# Fitting a helical minibinder to a YdhG-like domain

The site on this bacterial YdhG-like domain-containing protein posed a problem of mixed chemistry. Its strands and loops placed aromatic rings, methionine and alanine beside serines, histidines and charged groups. A binder had to cover the nonpolar surface without burying polar groups that lacked a partner.

Target sequence: MWKSPNCGREFKNINQSHYCGKKPATIDEYILTQDEEKRADLLEVRRILKAALPDAEERISWSMPTYWKSHNICHFAASKNHIGFYPGSEAVAAFADELQQYSTDKGTIRIPYGKIDADLIGKIAKWCLETDHHA

Starting minibinder, 92 residues: QDLFEDLRDLSILFSRLIDVLDENSEEVDFILEEMNDQQIKILIKIVRRQKDKGALYERFFSRFPDEEIESLLESPDDDSYDEAFEKALKAL

Backbone model:
């Protein structure tokens, strides 16, 4: 058995990879875990989504800031060179023409730091709620 | 239908895991630690179908002993597992 010297958790394997530390419970806590240079853009995405989804609850789900109303509506999270925005595959497909400025996958929009299109992100978030595609 | 919602979550989770795979091993751990057994089972099967399955398996599942993985794969599936798995593959 191996005990992490940083957090005290025990594992079978020496130097076992694990999440070490307190898992953030709020979007505020999440943003504070991120590198300082990323925080302005993370706060901006949060501002856009709060404005688009004023009645949705803010949560942390799957390590990610999440907007929820009856179901998960969308998520966002920091990566090294971009913020990942996760509105679901139907939303990405519906906005494909407008999303050509971004790298995408079926359920993923990659927003490089400094390149946030606020009107588009807000529009997609509203569309997710209004069409109830996640439910 | 609830399982379909879980599979939409798994599609998003797989996308996020790939997004951070080379960047942040602790976020991979965070996500995997929050998954239930059924979600882990589906993820293992998805990874086994990827071109990079050996490397992905090591990156995602090195935290699990082989006997835990085998025990997990031998466990009974819930009522709609096969339908859910096929829908997850189409979504990815």
């Amino acid at each position: 058995m191996w005990k992490s010297p940083n957090c005290g958790r025990e594992f079978k394997n020496i130097n076992q990879s694990h999440y070490c530390g307190k898992k953030p419970a709020t979007i505020d806590e999440y943003i504070l875990t991120q590198d300082e240079e990323k925080r302005a853009d993370l706060l901006e995405v949060r501002r856009i989504l709060k404005a688009a989804l004023p009645d949705a609850e803010e949560r942390i789900s799957w390590s990610m800031p999440t907007y929820w109303k009856s179901h998960n509506i969308c998520h966002f999270a920091a990566s090294k060179n971009h913020i990942g925005f996760y509105p679901g595959s139907e939303a990405v497909a519906a906005f494909a023409d407008e999303l050509q400025q971004y790298s995408t996958d079926k359920g993923t929009i990659r927003i490089p730091y400094g390149k946030i299109d606020a009107d588009l992100i807000g529009k997609i978030a509203k569309w997710c709620l209004e069409t109830d595609h996640h439910a | 239908q609830d399982l379909f919602e879980d599979l939409r979550d798994l599609s998003i989770l797989f996308s996020r895991l790939i997004d951070v795979l080379d960047e942040n091993s602790e976020e991979v751990d965070f996500i995997l630690e929050e998954m239930n057994d059924q979600q882990i089972k589906i993820l293992i099967k998805i990874v086994r179908r990827q071109k990079d399955k050996g490397a992905l398996y090591e990156r995602f599942f090195s935290r699990f002993p082989d006997e835990e993985i085998e025990s997990l794969l031998e466990s009974p599936d819930d009522d709609s597992y096969d339908e859910a798995f096929e829908k997850a593959l189409k979504a990815l």

All structures and binding outcomes described here came from computation, and none was measured.

In the starting model, binder helix 1 lay across target Met64, His75, Ala77 and Tyr86, with salt bridges from binder Arg8 to target Glu90 and from binder Asp19 to target Arg110. Helix 2 met the target loops carrying Tyr19 and Trp62. Each candidate carried binder mutations and was compared with the parent sequence, the best design up to that point.

## Glu5→Arg + Glu23→Met + Glu26→Leu + Ile31→Ala

This candidate came out far behind in the prediction. Binder Glu23, in the loop after helix 1, had rested against target Ser79 and Lys80 and hydrogen-bonded to the latter's backbone; methionine held no lasting contact. On helix 2, Leu26 kept its packing but lost a hydrogen bond to the target Cys20 backbone. Binder Arg5 and Ala31 gained contact with target His71 and Trp62, respectively, apparently too little compensation.

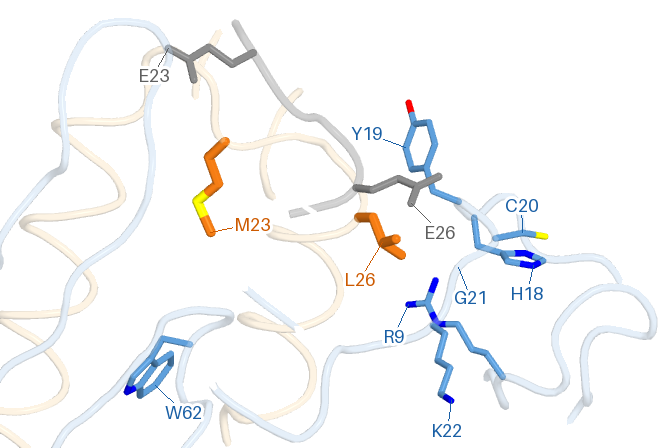
Glu26→Leu and Glu23→Met are shown with old side chains in gray, new ones in orange and target residues, including Tyr19, Cys20 and Gly21, in blue. Here and below, any dashes link polar atoms that lie close in one sampled model; the text counts only contacts that most of the models share.

## Phe30→Trp + Glu68→Asp

The modelled interface improved, and this pair entered the parent sequence. On binder helix 2, Phe30 had touched target Tyr19, Lys23 and Ser63; tryptophan left Tyr19 but covered the whole stretch from Gly21 to Pro24, along with Ser63. Binder Asp68, on helix 5, only grazed target Asn13. The broader indole ring seemed the likelier contributor, although neither mutation was tested alone.

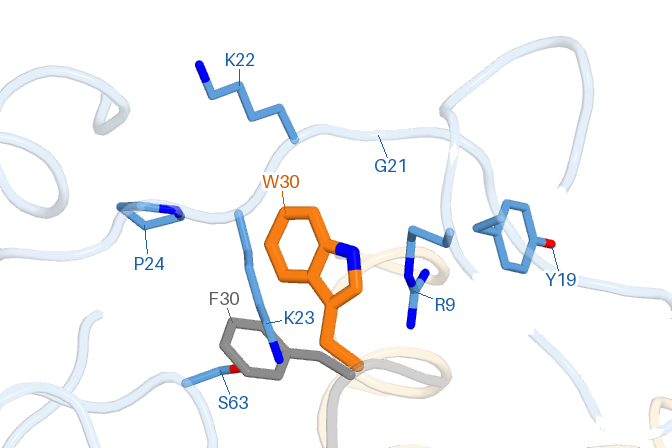
Phe30→Trp is shown beside target Tyr19, Gly21 through Pro24, and Ser63.

## Ser11→Glu + Ile31→Ala

Together these were predicted to destabilize the complex greatly. On binder helix 1, Glu11 made new hydrogen bonds to target Ser89, while Ala31 on helix 2 loosened its contact with target Trp62. Hydrogen bonds from binder Arg8 to target His134 and binder Ser15 to target Thr108 disappeared, so accommodating the glutamate may have disturbed its neighbors.

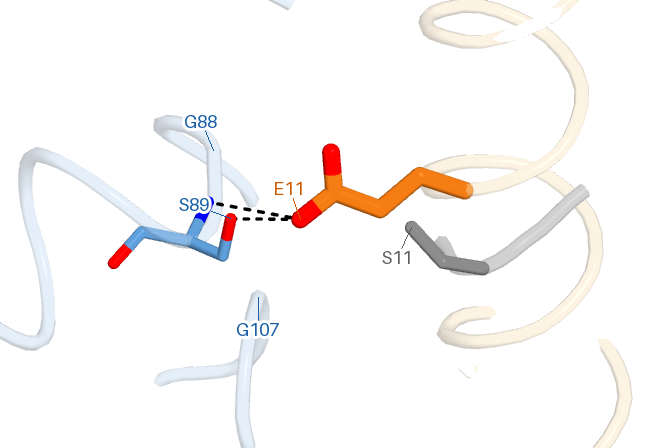
Ser11→Glu appears with target Gly88, Ser89 and Gly107.

## Gln39→His + Phe64→Ala

The prediction placed this candidate behind the parent sequence. Binder His39, on helix 3, lay against target Trp62 as glutamine had, and binder loop position 64 had no stable target contact in either form. The contacts did not explain the decline.

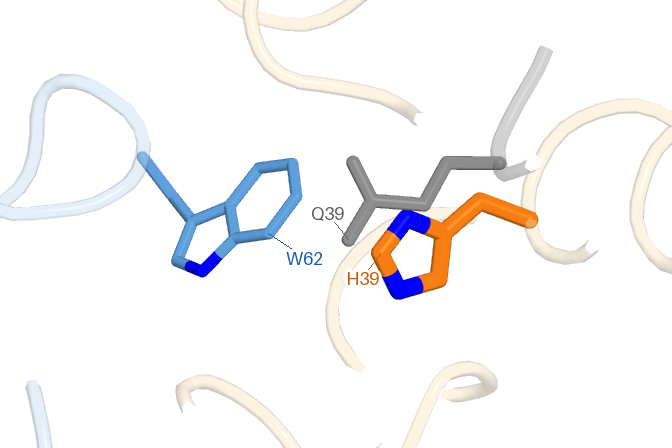
Gln39→His is drawn next to target Trp62.

## Ile12→Val + Val20→Met + Asp29→Gly + Met35→Leu

Here the modelled interface deteriorated sharply. Shortening binder Ile12 on helix 1 traded target Tyr86 for His75, and binder Arg8 lost its salt bridge to target Glu90. Binder loop residue 35 drew back from target Trp62, while positions 20 and 29 lost their faint contacts. Glycine could also have loosened helix 2, but the effects could not be separated.

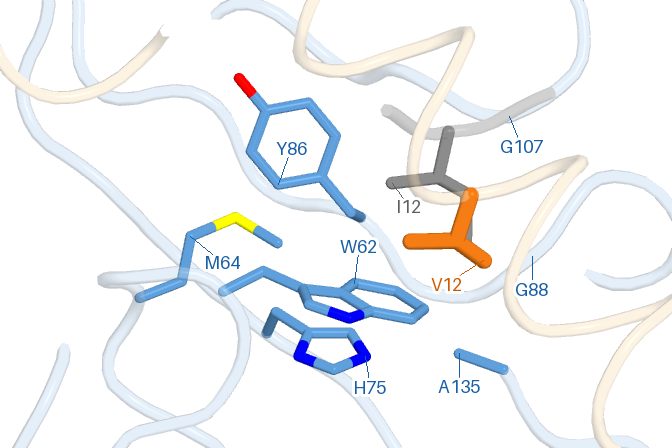
Ile12→Val is shown among target His75, Tyr86 and Ala135.

## Arg8→Lys + Glu23→Tyr + Glu27→Asn + Asp29→Ala

This set fell far behind in the prediction, and the binder shifted on the target. Despite keeping the charge, binder Lys8 did not retain the salt bridge to target Glu90, suggesting that arginine's reach or shape mattered. Binder Tyr23 added hydrogen bonds to target Gln34 and Asp35, while binder positions 27 and 29 remained peripheral. The new contacts may have come at the expense of helix 1, which lost some of its original packing.

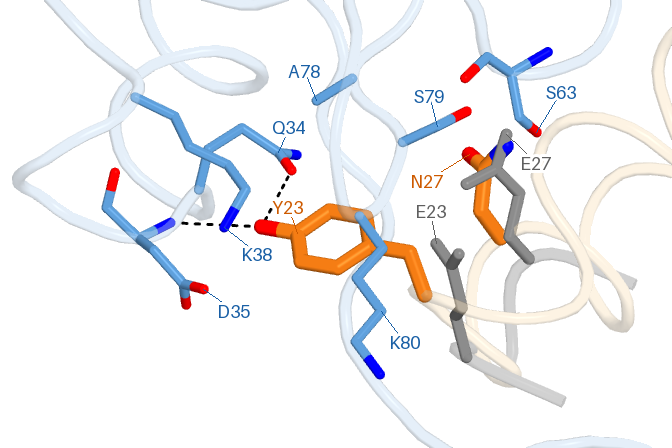
Glu23→Tyr and Glu27→Asn appear with target Gln34, Asp35, Ser63 and Lys80.

## Glu26→Ala + Ala91→Leu

These mutations were predicted to destabilize the complex. Binder Ala26 still touched target Tyr19, and Leu91 on helix 6 remained at the fringe of the site. Binder Arg8 lost contact with target Ala135, but such small changes offered no clear cause.

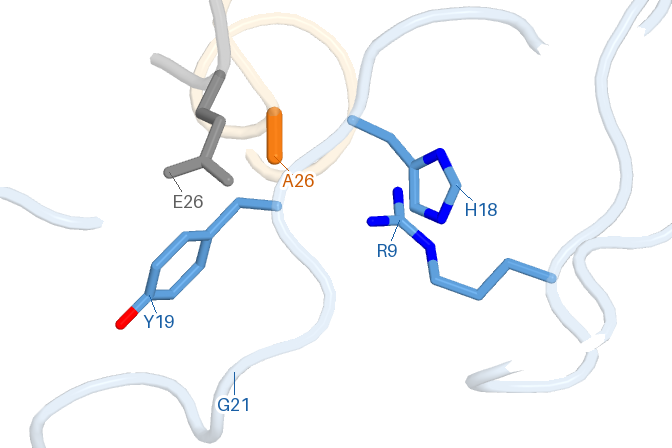
Glu26→Ala is drawn near target His18, Tyr19 and Gly21.

## Ile12→Leu + Glu27→Arg

A large deterioration of the modelled interface followed. Binder Leu12 touched target Gly107 instead of Tyr86, showing how a moved branch point could redirect packing. On binder helix 2, position 27 went from brushing target Ser63 and Met64 to brushing Gln34. Either the altered shape or the charge reversal could have been responsible.

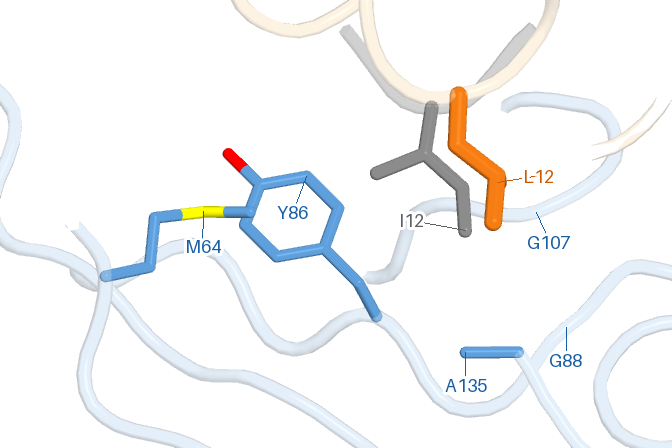
Ile12→Leu is shown with target Tyr86, Gly107 and Ala135.

## Arg16→Phe + Asp29→Ala

This candidate came out about level in the prediction and was not carried forward. On binder helix 1, Phe16 preserved arginine's packing against target Met64, Ala77 and Tyr86 but gave up hydrogen bonds to Ala78 and Ser79. Binder Ala29 lost a marginal contact, and the binder settled in a different position. The tie suggested that nonpolar coverage was the main job of position 16.

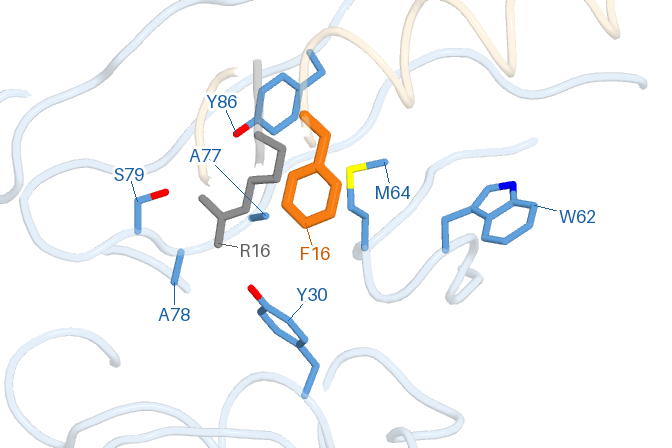
Arg16→Phe appears among target Met64, Ala77, Ser79 and Tyr86.

## Asp19→Glu + Glu27→Tyr + Ile31→Phe + Arg63→Lys

The modelled interface deteriorated with these mutations. On binder helix 1, Glu19 retained target His82 and Arg110 and added a hydrogen bond to Ser79. Binder Tyr27 reached target Tyr30, Thr33 and Gln34, binder Phe31 stayed on target Trp62, and binder loop residue 63 lost its slight contacts. Binder Arg16 left target Tyr86, hinting that the larger side chains disturbed the existing fit.

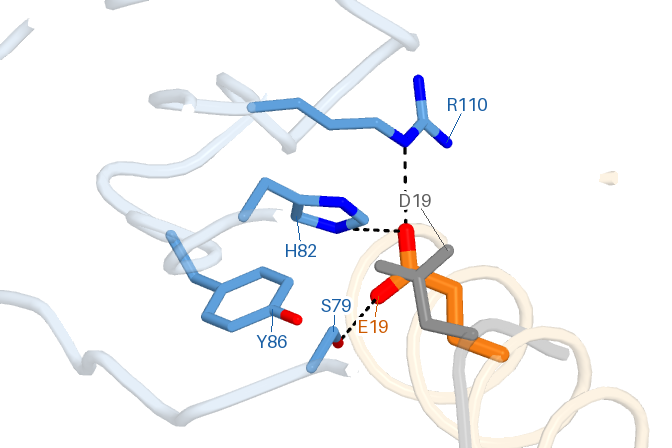
Asp19→Glu is drawn with target Ser79, His82, Tyr86 and Arg110.

## Arg8→Leu + Glu26→Gln

The pair came out behind in the prediction. Binder Leu8 kept none of arginine's contacts with target Glu90, His134 and Ala135, whereas binder Gln26 still rested on target Tyr19. Losing the charge pair at position 8 was a plausible cause, even though another formed between binder Asp29 and target Arg9.

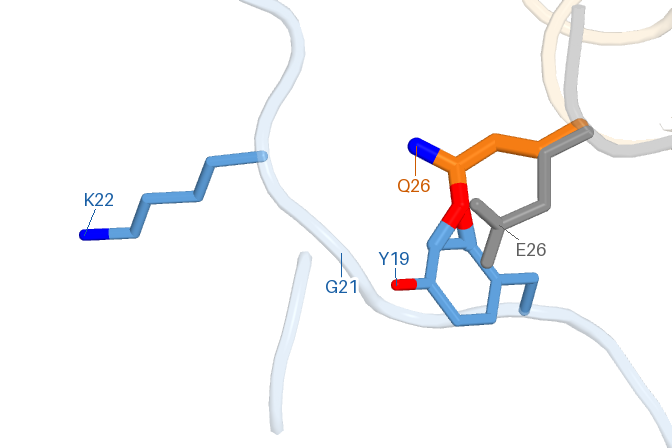
Glu26→Gln is shown beside target Tyr19, Gly21 and Lys22.

## Ile12→Leu + Asp19→Trp + Glu23→Lys + Glu26→Tyr

This combination was predicted to destabilize the complex severely. The binder could not be placed reliably, so its new contacts were unknown. Three carboxylates had been removed, including that of binder Asp19, the partner of target Arg110, which may have spoiled the match to a site rich in basic residues.

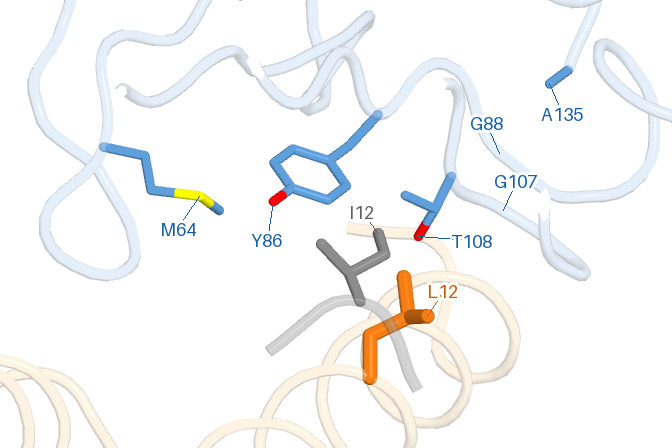
Ile12→Leu is drawn with target Tyr86, Gly107, Thr108 and Ala135.

## Arg16→Phe + Ser25→Glu + Ile31→Ala + Asp66→Thr

This candidate came out ahead in the prediction and became the parent sequence. Binder Phe16 again covered target Met64, Ala77 and Tyr86. On helix 2, Glu25 kept serine's hydrogen bond and packing with target Tyr19, while binder Ala31 stayed against target Trp62 and gained a backbone hydrogen bond with Ser63. Position 66 on binder helix 5 remained outside the interface, and binder Glu5 gained a hydrogen bond to target His71.

Alanine may have allowed a closer backbone approach in this setting. However, Ile31→Ala had appeared in two losing candidates and Arg16→Phe in a tie, so the gain could be assigned only to the combination.

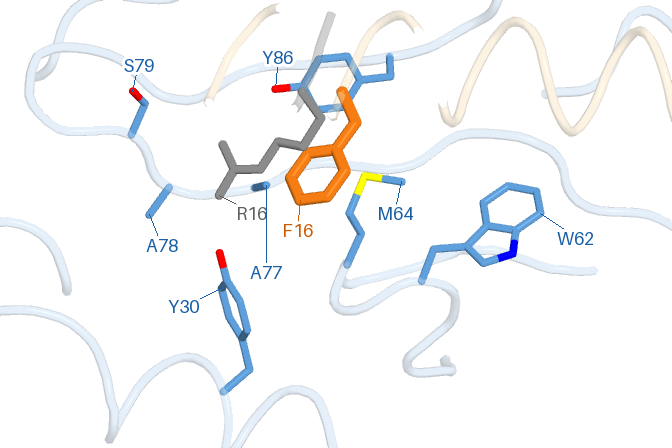
Arg16→Phe is shown with target Trp62, Met64, Ala77 and Tyr86.

## Glu27→Arg + Ala31→Val + Arg63→Thr + Leu92→Gln

Against the new parent sequence, the modelled interface deteriorated greatly. Binder Glu27 had by now formed hydrogen bonds with target Gln34 and Ser63, and arginine lost both. Binder Val31 kept target Trp62 but lost the backbone bond with Ser63. Binder loop positions 63 and 92 also lost backbone bonds, with target Asn13 and Lys106 respectively. These polar losses probably added up.

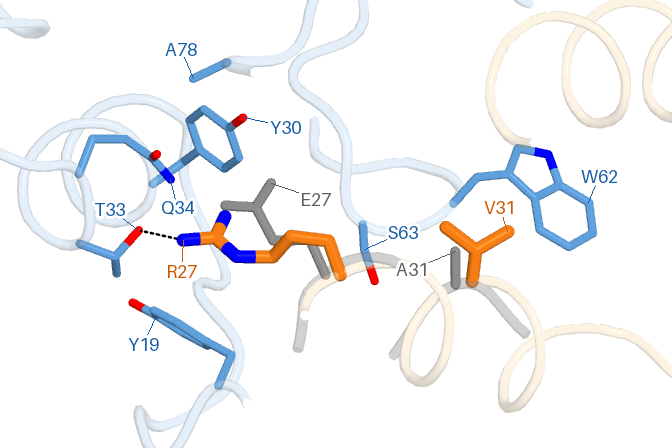
Glu27→Arg and Ala31→Val appear with target Gln34, Trp62 and Ser63.

## Ser11→Glu + Val20→Met

The prediction put these helix 1 mutations behind. From positions previously with little or no contact, binder Glu11 hydrogen-bonded to target Ser89 and binder Met20 lay against target Ala77, Ala78 and Ser79. Contacts with target Phe11 and Asn13 were lost elsewhere. Stripping water from the glutamate may have been costly, but the cause remained uncertain.

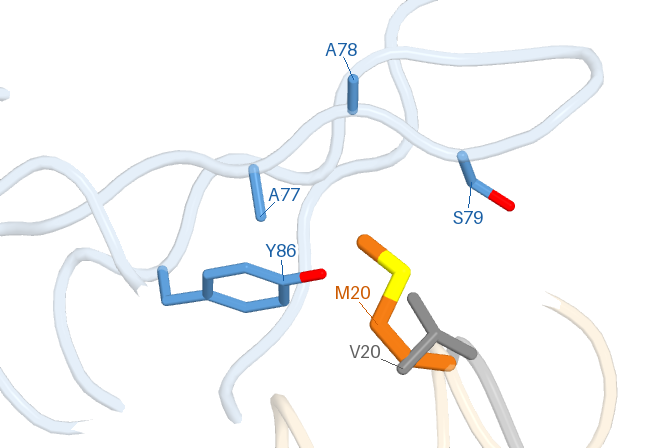
Val20→Met is drawn beside target Ala77, Ala78, Ser79 and Tyr86.

## Arg8→Leu + Leu13→Ala + Phe16→Tyr + Leu92→Met

A strong destabilization of the complex was predicted. Binder Leu8 again abandoned the salt bridge to target Glu90, and binder Met92 lost the backbone bond with target Lys106. Binder Ala13 still touched target Trp62, and binder Tyr16 kept phenylalanine's partners. The missing salt bridge was a recurring suspect, though a smaller side chain at 13 or a hydroxyl at 16 could have contributed.

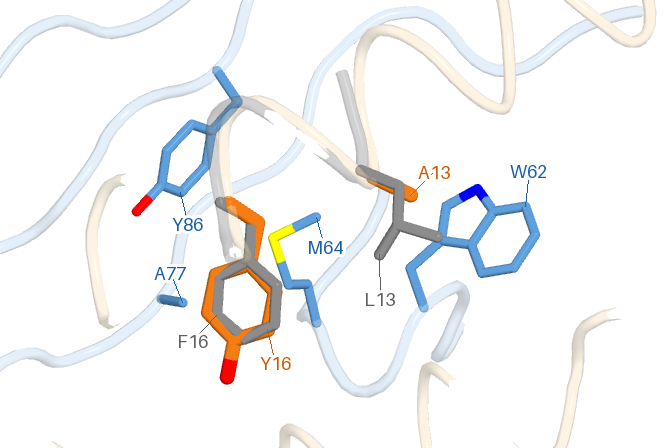
Phe16→Tyr and Leu13→Ala are shown with target Trp62, Met64, Ala77 and Tyr86.

## Ile12→Ala + Arg63→Tyr

This candidate came out behind in the prediction. Binder Ile12 had spanned target His75, Gly88 and Ala135, but alanine reached only His75. Binder Tyr63 moved a backbone hydrogen bond from target Asn13 to Gln16. Reduced nonpolar packing under helix 1 seemed the more likely cost.

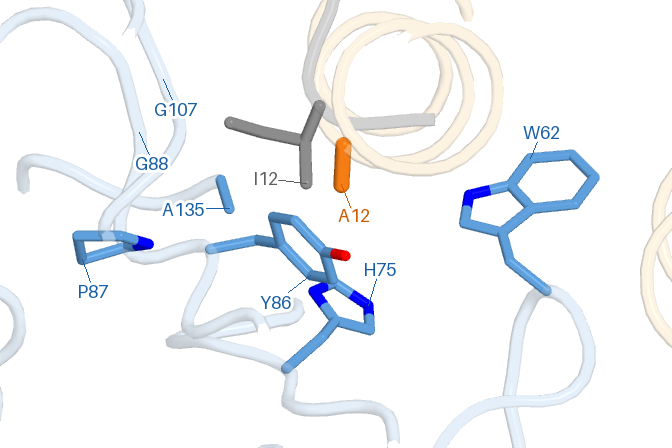
Ile12→Ala appears among target His75, Gly88 and Ala135.

## Arg16→Phe + Ser25→Glu + Phe30→Trp + Ile31→Ala + Asp66→Thr + Glu68→Asp

The best design carried these six mutations. It came out far ahead of the starting binder in the prediction, and its interface was modelled with confidence.

Final sequence: QDLFEDLRDLSILFSFLIDVLDENEEEVDWALEEMNDQQIKILIKIVRRQKDKGALYERFFSRFPTEDIESLLESPDDDSYDEAFEKALKAL

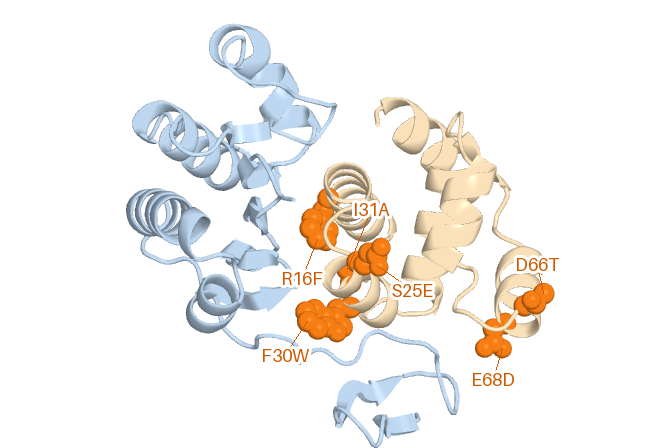
The whole final complex is shown with the target in pale blue, the binder in pale orange and side chains that differ from the start as orange spheres.

## What the predictions favored

On binder helix 1, the predictions favored a nonpolar middle between two charged ends. Binder Ile12 packed against target His75, Gly88 and Ala135, binder Leu13 against target Trp62, and binder Phe16 against target Met64, Ala77 and Tyr86, a patch that arginine had also covered. Salt bridges from binder Arg8 to target Glu90 and binder Asp19 to target Arg110 flanked them.

On helix 2, the preferred design set a broad aromatic, Trp30, against the target's Gly21 to Pro24 loop, and a small residue, Ala31, beside target Trp62 and Ser63, although alanine came out ahead in only one combination. Acidic side chains lined this part of the interface: binder Glu23 and Glu27 hydrogen-bonded to target Ser79 and Gln34, and binder Glu33, Glu34 and Asp37 paired with target Arg9, Lys23 and Lys12, respectively.

The predictions disfavored every candidate that replaced binder Arg8, Ile12, Asp19, Glu23, Glu26 or Glu27, even conservatively, or that introduced Glu11 or Met20. Because mutations always came in groups, these were warnings rather than isolated effects. Larger side chains repeatedly gained contacts in candidates that still fell behind, so new contacts alone were a poor guide to predicted binding.